# Side-chain swaps in an antibody Fv against the HscB J domain

The target was the J domain of the co-chaperone protein HscB homolog from Acinetobacter baumannii.

Target sequence: NHFELFNLPVALDIDLASLKSNFLSLQQQYHPDKAADKDQALIKSSEINQAFKTLSQVDSRAAYLLAL

Starting heavy and light chains, each numbered sequentially: VH: EVKLEESGGGLVQAGGSMKLSCVASGFTLSYYLMNWVRQSPEKGLEWVAEIQRKSYNYATHYAESVKGRFSISRDDSRSTVYLQMNNLRAEDTGIYYCTRGSPYSFYVMDYWGQGTSVTVSS VL: DIVLTQSPASLAVSPGQRATISCRPSESDNEFLDLYLNWFQQKPGQPPKLLIYAAKNLHSGVPARFTGSGSGTDFSLNIHPMEEDDIAMYFCQQNYNYPYTFGGGTKLEIK

Predicted structure:
């Protein structure tokens, strides 16, 4: 799930600084300039960005928690 | 070379309908979320709609001013994005741009088409 | 909705000097907005062109004389040295919250 992706507890109240730093680290890891398979890097980078947007906003984070 | 090419604009009477197309080339459309943005002298640049990739069930989002009247869709096998516009109003007049959301840059609109002109007459 | 207020509306700068354009979001206490604050250039008859994404990052192919700065409450686009090719409209834009919004624009001219 998205919380596990960012090494965060599954909770509505999360450390936003940790979310941001873990997101940026993952973005660097899956940057296409470093990937052997550029199509997979594109897919992974897109998944990381969408997960971050979901958790970064209180309303979407709450909705995501309810759907878990 | 990345290209986005909009078509389908023109003159239409208020209350009418129109469908815009955006043909993508130079990249694999299925990996990207896509947007429509319009521009008019009165309102400036105005985001209209977004459509996600297949892995997010093609989820869509709309500006409040077009919700219920416009429908964004995509056909990845034809590398094409669409905007169905119904019940058109004078305030929908403008240049409509198709844009690509870059996953490497926080989904910023990194490429824009040249735009297609839509004029809604009263 | 996040309203982006740009200032000034119009700016004239001599070649070789510095142009500074400001963007102030209506909802400015957000830790993540800087990742989704972008700058676009638009010349007459052309679509907008991306200059800077995530407040500070230069988009590929954009000259280094463009720099972005700021966080939270105020964001700036800086052009130094100003060149004649930089005559255009400039827009800030956020894609953090729906609806995505653009600033009202700043017209940059040669003095």
């Amino acid at each position: 799930n998205h919380f596990e992706l960012f090494n965060l507890p599954v909770a509505l109240d999360i450390d936003l600084a940790s979310l941001k730093s873990n997101f940026l680290s993952l973005q660097q890891q899956y940057h296409p300039d470093k990937a052997a398979d550029k199509d997979q890097a594109l897919i992974k980078s897109s998944e990381i960005n969408q997960a971050f947007k979901t958790l970064s906003q209180v309303d979407s984070r709450a909705a995501y928690l309810l759907a878990l | 070379e990345v290209k986005l090419e909009e078509s389908g604009g023109g003159l239409v009477q208020a209350g009418g309908s129109m469908k815009l197309s955006c043909v993508a080339s130079g990249f694999t459309l299925s990996y990207y979320l896509m947007n429509w943005v319009r521009q008019s002298p009165e309102k400036g640049l105005e985001w209209v709609a977004e459509i996600q990739r297949k892995s997010y069930n093609y989820a869509t989002h709309y500006a409040e001013s077009v919700k219920g009247r416009f429908s964004i869709s995509r056909d990845d096998s034809r590398s094409t994005v669409y905007l169905q516009m119904n019940n058109l109003r004078a305030e929908d007049t403008g240049i409509y741009y198709c844009t690509r959301g870059s996953p490497y840059s926080f989904y910023v609109m990194d490429y824009w088409g040249q735009g297609t002109s839509v004029t809604v007459s009263s | 909705d996040i309203v982006l207020t740009q200032s000034p509306a119009s700016l004239a700068v001599s070649p070789g000097q510095r142009a500074t354009i400001s963007c102030r979001p209506s909802e400015s206490d957000n830790e993540f907005l800087d990742l989704y604050l972008n700058w676009f250039q638009q010349k007459p008859g052309q679509p907008p062109k991306l200059l800077i994404y995530a407040a500070k990052n230069l988009h590929s192919g954009v000259p280094a004389r463009f720099t972005g700065s700021g966080s939270g409450t105020d964001f700036s686009l800086n052009i130094h040295p100003m060149e004649e090719d930089d005559i255009a409209m400039y827009f800030c834009q956020q894609n953090y919250n729906y609806p995505y919004t653009f600033g009202g624009g700043t017209k940059l001219e040669i003095k």

All structures and binding effects here were computed predictions, not measurements.

## 1. Light L35Y and light Y36W

The takeaway for light L35Y with Y36W was that predicted binding deteriorated. In CDR-L1, Leu35 had rested against target Lys20, Phe23 and Phe52, and Tyr35 additionally reached target Leu24. Trp36 kept the tyrosine's partners, target Phe52 and Lys53. However, heavy Phe106 lost Leu24, and light Glu31 lost target Leu16 and its backbone hydrogen bond to Lys20, suggesting that the added bulk displaced neighbors.

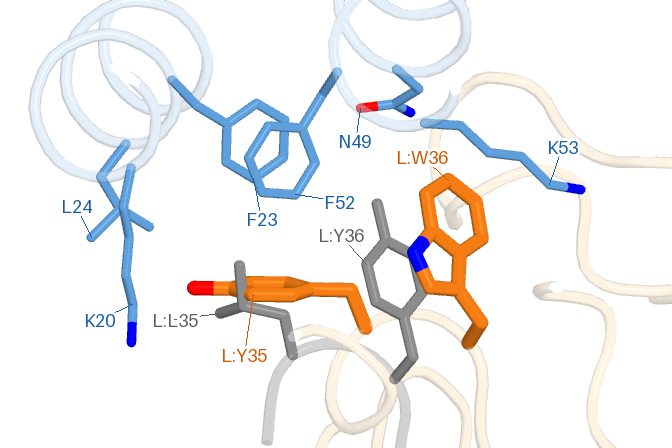
Light L35Y and Y36W are shown with target Lys20, Phe23, Leu24, Phe52 and Lys53, with old side chains gray, new ones orange and target residues blue. Only one of the repeated predictions is pictured each time, with dashes for its possible hydrogen bonds; the text counts only contacts that most of the models share.

## 2. Light L35F

Predicted binding for light L35F was weaker than for the incumbent, still the starting Fv. The ring also reached target Leu24, while heavy Phe106 lost that contact. Hydrogen bonds from light Glu31 to target Lys20 and heavy Tyr107 to target Ser46 disappeared. An aromatic ring at 35 apparently sufficed to crowd this patch.

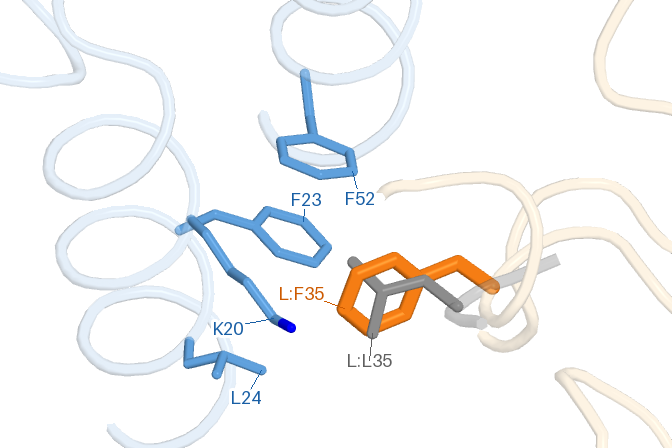
Light L35F is shown with target Lys20, Phe23, Leu24 and Phe52.

## 3. Heavy F106W and light F32S

Heavy F106W with light F32S hurt predicted binding severely. Heavy Phe106 in CDR-H3 had covered target Phe23 and Leu24, and light Phe32 in CDR-L1 had nestled among target Leu16, Leu19, Lys20, Phe52 and Ser56. The new complex could not be placed reliably, so its contacts were unknown. Serine plausibly left a hydrophobic surface uncovered, though the larger tryptophan may also have mattered.

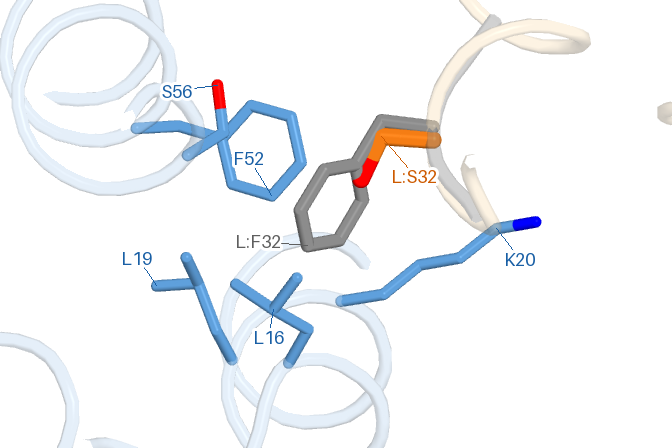
Light F32S is shown with target Leu16, Leu19, Lys20, Phe52 and Ser56.

## 4. Light Y36R

Light Y36R was expected to weaken the complex. Tyrosine had lain against target Phe52 and Lys53, whereas arginine only grazed Lys53. Heavy Tyr104 and Phe106 shifted too, with Phe106 trading target Leu24 for Asn49 and Phe52. A flexible positive side chain beside a lysine was probably a poor substitute for a flat ring.

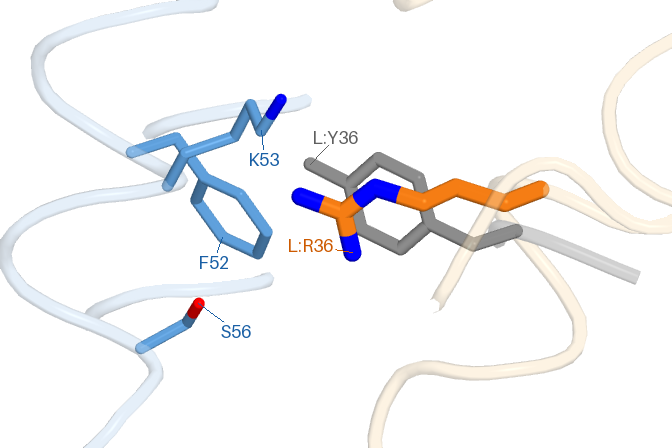
Light Y36R is shown with target Phe52, Lys53 and Ser56.

## 5. Heavy Y56W and light Y36L

Applied to the incumbent, heavy Y56W with light Y36L disfavored binding in the prediction. Trp56 in CDR-H2 leaned on target Gln50 just as tyrosine had. Leu36 made no lasting contact, and heavy Phe106 again moved from target Leu24 toward Phe52. Losing the light-chain ring seemed the likelier cause, although the swaps were not separated.

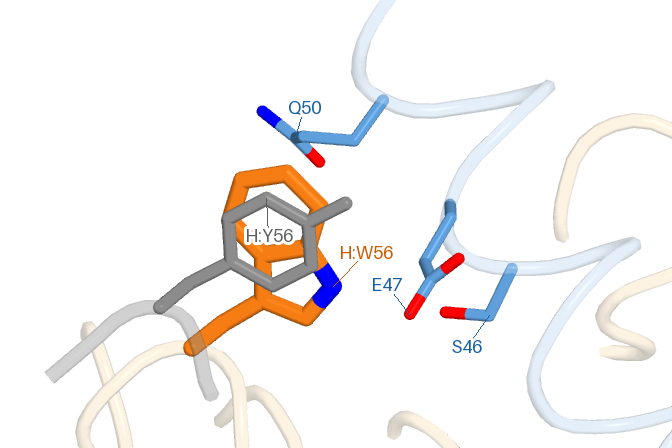
Heavy Y56W is shown with target Ser46, Glu47 and Gln50.

## 6. Heavy Y107E

For heavy Y107E, predicted binding improved greatly, making this design the incumbent. Tyr107 in CDR-H3 had hydrogen-bonded to target Ser46 and rested against Asn49. Glutamate gave up Ser46 but kept the Asn49 contact and added a hydrogen bond there. Light Tyr96 gained target Lys53, while light Phe32 lost target Leu19. A smaller side chain that readily accepts hydrogen bonds may have suited the asparagine's amide better.

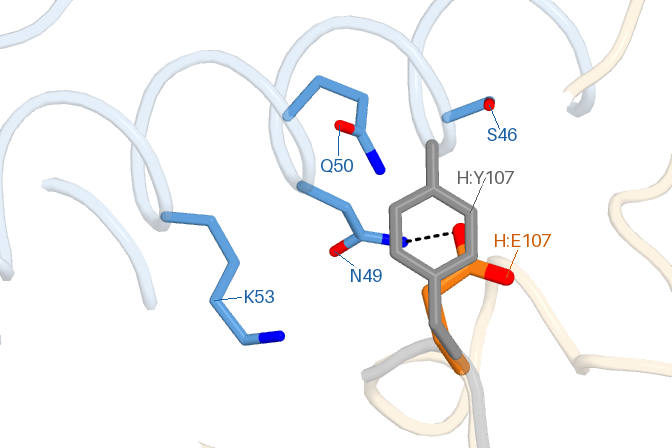
Heavy Y107E is shown with target Ser46, Asn49, Gln50 and Lys53.

## 7. Heavy Y56R and heavy P103S

Modelled binding for heavy Y56R with P103S fell below that of the new incumbent. Arg56 still met target Gln50, although heavy Gln52 lost its hydrogen bond there. Pro103 in CDR-H3 had fitted against target Leu42, Ser45 and Ser46, but serine offered only backbone hydrogen bonds, to Ser45 and Asn49. Neighboring Tyr104 lost some grip as well. Proline's compact, rigid ring may have both filled space and steadied the loop.

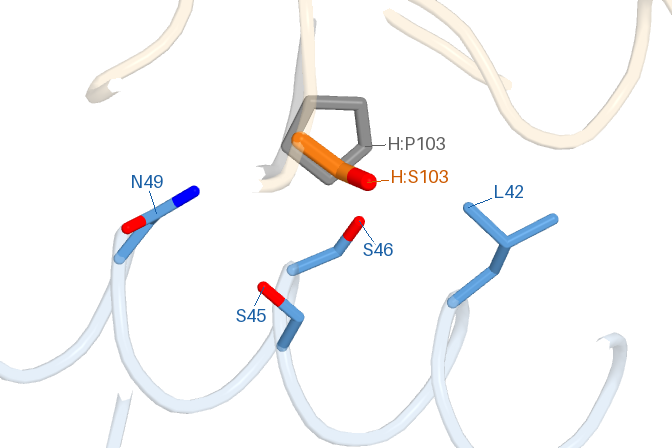
Heavy P103S is shown with target Leu42, Ser45, Ser46 and Asn49.

## 8. Heavy P103G and light D34Y

Heavy P103G with light D34Y hurt computed binding. Glycine merely brushed the proline's former site and lacked its backbone hydrogen bond to target Asn49, and heavy Glu107 lost its own bond there. In CDR-L1, Tyr34 replaced the aspartate's salt bridge to target Lys20 with a hydrogen bond and packing. New hydrogen bonds from light Tyr96 and Tyr100 did not compensate. Either a looser loop or the missing charge could have been responsible.

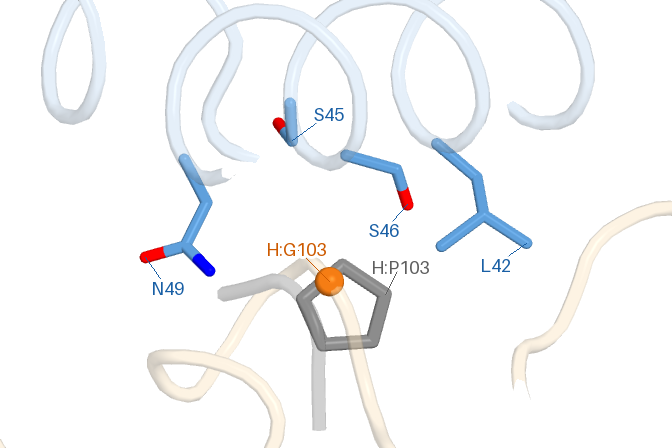
Heavy P103G is shown with target Leu42, Ser45, Ser46 and Asn49.

## 9. Light L35F

Light L35F, now alongside heavy Glu107, was expected to weaken the complex greatly. Leu35 already reached target Lys20, Phe23, Leu24 and Phe52 in this background, so phenylalanine found no new partner. Heavy Phe106 again lost Leu24, and light Glu31 lost target Leu16 and its bond to Lys20. Although light Tyr100 gained a hydrogen bond to target Lys53, the recurring losses pointed to crowding.

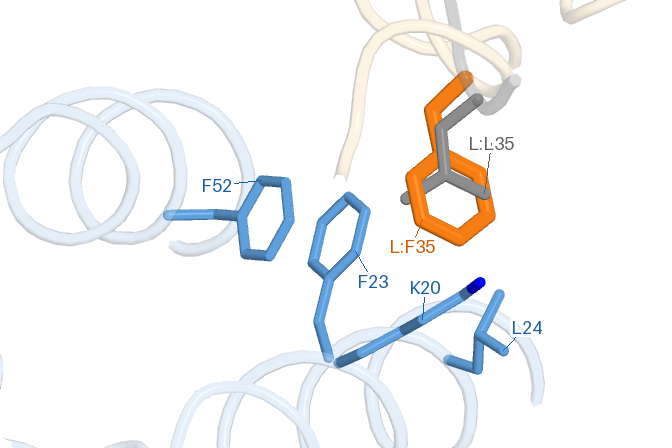
Light L35F is shown with target Lys20, Phe23, Leu24 and Phe52.

## 10. Heavy L33W and light Y100W

Applied to the incumbent, heavy L33W with light Y100W disfavored predicted binding. Leu33 in CDR-H1 had skimmed target Gln50, and Tyr100 in CDR-L3 had skimmed target Lys53. Neither tryptophan made a persistent contact. Heavy Gln52 and Tyr104 lost hydrogen bonds to target Gln50 and Leu42, respectively, so the bulk probably reshaped nearby loops.

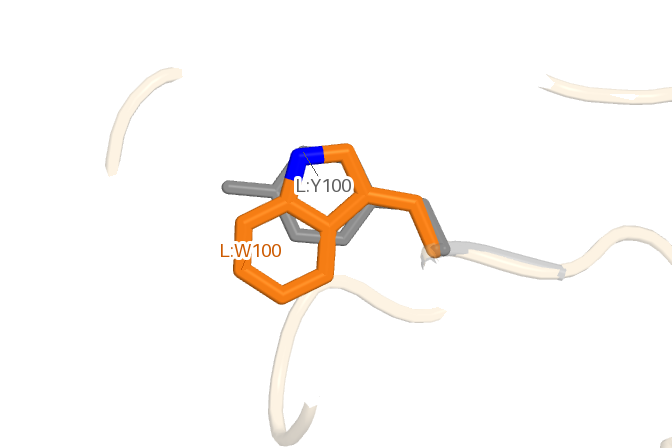
Light Y100W is shown with the old binder overlaid on the new pose and no target residue near enough to draw.

## 11. Light N97D

The takeaway for light N97D was that predicted binding held about steady, and the incumbent stayed. Asn97 in CDR-L3 had hydrogen-bonded to target Gln57, which aspartate only grazed. That bond, to a loop residue at the edge of the site, apparently contributed little.

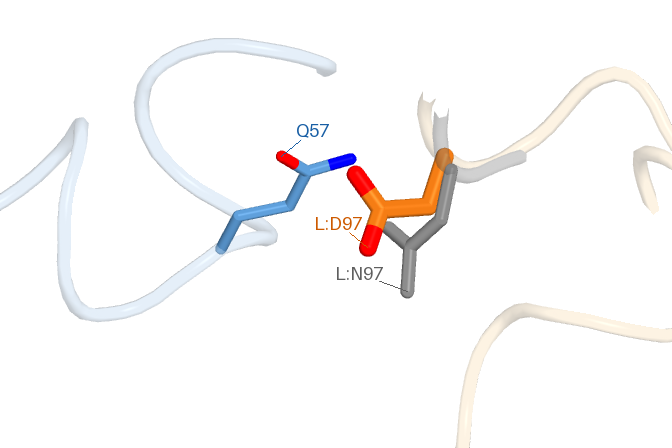
Light N97D is shown with target Gln57.

## 12. Heavy S105P

Predicted binding for heavy S105P was roughly level with the incumbent, so the swap was dropped. Ser105 in CDR-H3 had no regular partner, and proline just brushed target Gln27. Heavy Tyr104 gained target Gln27 and His31 but lost Ala41 and its bond to Leu42, while heavy Gln52 lost its bond to target Gln50. The gains and losses may have cancelled.

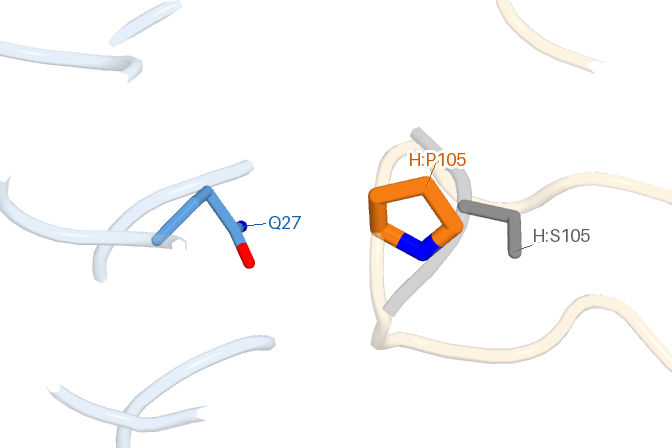
Heavy S105P is shown with target Gln27.

## 13. Heavy R53K and light F32L

Heavy R53K with light F32L hurt modelled binding. In CDR-H2, lysine kept the arginine's hydrogen bond to target Ser46 but not its packing against Ile43 and Ser46. Leu32 retained target Lys20, Phe52 and Ser56 but fell short of Leu16, which light Glu31 also lost. Reduced hydrophobic coverage at 32 was a plausible cause, though unproven in this pair.

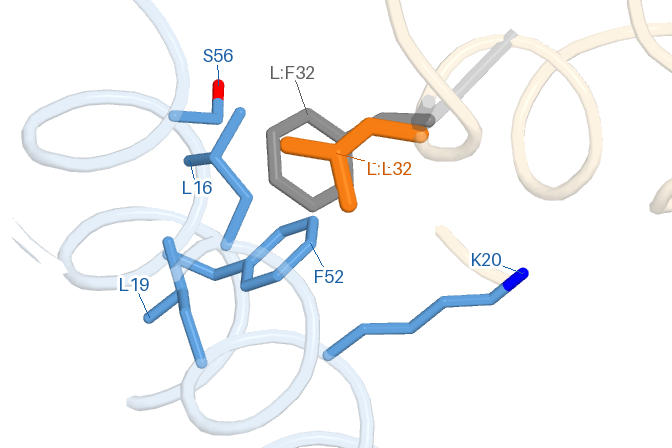
Light F32L is shown with target Leu16, Leu19, Lys20, Phe52 and Ser56.

## 14. Heavy R53L and heavy Y104F

Heavy R53L with Y104F was expected to strengthen the complex, and this design became the incumbent. Leu53 lost target Ile43 and the Ser46 hydrogen bond, keeping only slight contact with Ser46. Phe104 retained the tyrosine's seat against target Pro32, Ala41, Leu42 and Ser45, without its hydrogen bond to the Leu42 backbone. These contacts did not explain the gain. Burying fewer polar groups may have helped, but neither swap could be credited alone.

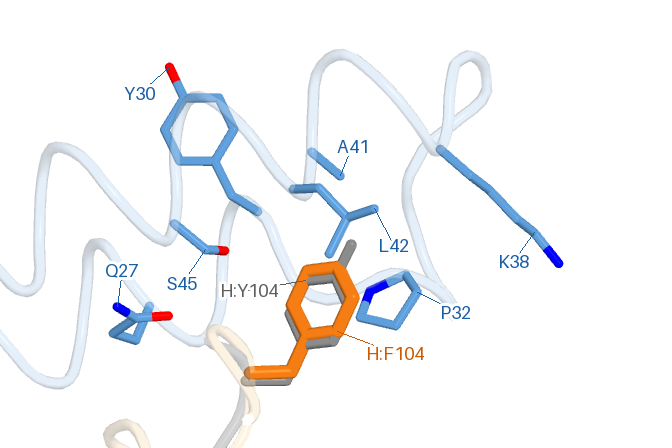
Heavy Y104F is shown with target Pro32, Ala41, Leu42 and Ser45.

## 15. Heavy S55K and heavy F106Y

Applied to the incumbent, heavy S55K with F106Y was about neutral for predicted binding and was not kept. Ser55 in CDR-H2 had made no consistent contact, whereas lysine formed a salt bridge with target Glu47. Tyr106 kept target Phe23 and Leu24 and added Gln27, while light Leu35 lost Leu24. The cost of stripping water from the new polar groups may have offset their contacts.

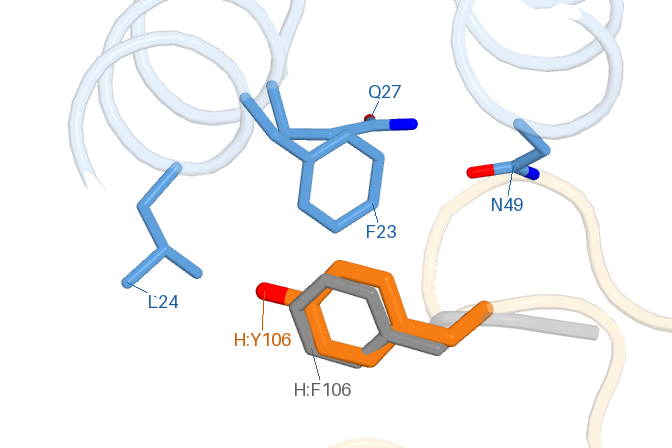
Heavy F106Y is shown with target Phe23, Leu24, Gln27 and Asn49.

## 16. Heavy Y32M and light L35T

For heavy Y32M with light L35T, predicted binding deteriorated. Tyr32 in CDR-H1 had pressed against target Leu42, which methionine scarcely reached. Thr35 only grazed target Lys20 and Phe23, abandoning Leu24 and Phe52. Both swaps thinned the packing, and threonine was probably too small and polar for the space leucine had filled.

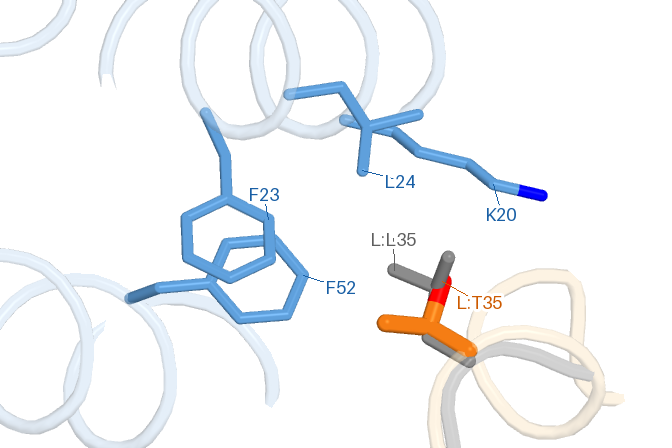
Light L35T is shown with target Lys20, Phe23, Leu24 and Phe52.

## The final design

The best was design 14, carrying heavy Y107E, R53L and Y104F with an unchanged light chain. It was predicted to bind far better than the starting Fv, with a confidently modelled interface.

Final sequences: VH: EVKLEESGGGLVQAGGSMKLSCVASGFTLSYYLMNWVRQSPEKGLEWVAEIQLKSYNYATHYAESVKGRFSISRDDSRSTVYLQMNNLRAEDTGIYYCTRGSPFSFEVMDYWGQGTSVTVSS VL: DIVLTQSPASLAVSPGQRATISCRPSESDNEFLDLYLNWFQQKPGQPPKLLIYAAKNLHSGVPARFTGSGSGTDFSLNIHPMEEDDIAMYFCQQNYNYPYTFGGGTKLEIK

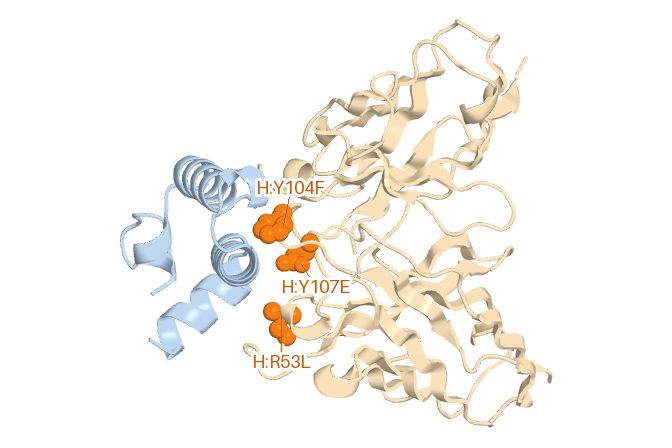
The final complex is shown with the target pale blue, the binder pale orange and the changed side chains as orange spheres.

## What the target wanted from a binder

The predictions favored closely fitted cover over target Leu16, Phe23, Leu24 and Phe52. This came from phenylalanine at light 32, leucine at light 35, tyrosine at light 36 and phenylalanine at heavy 106, where tyrosine seemed tolerable. Around target Leu42, they favored heavy Pro103 and the rings at heavy 31, 32 and 104, with Phe104 supported only together with heavy Leu53.

Among polar contacts, the clearest preference was for heavy Glu107 bonding to target Asn49. The best design also kept light Asp34 paired with target Lys20, heavy Gln52 bonded to target Gln50, and light Asn95 and Tyr96 bonded along target Lys53, Ser56 and Gln57.

The predictions argued against aromatic rings at light 35 and arginine at light 36. With less certainty, because the swaps came in pairs, they also disfavored smaller residues at light 32, 35 and 36, replacing heavy Pro103, and tryptophans at heavy 33 and light 100. Added contacts alone did not signal better predicted binding, particularly when neighbors lost theirs.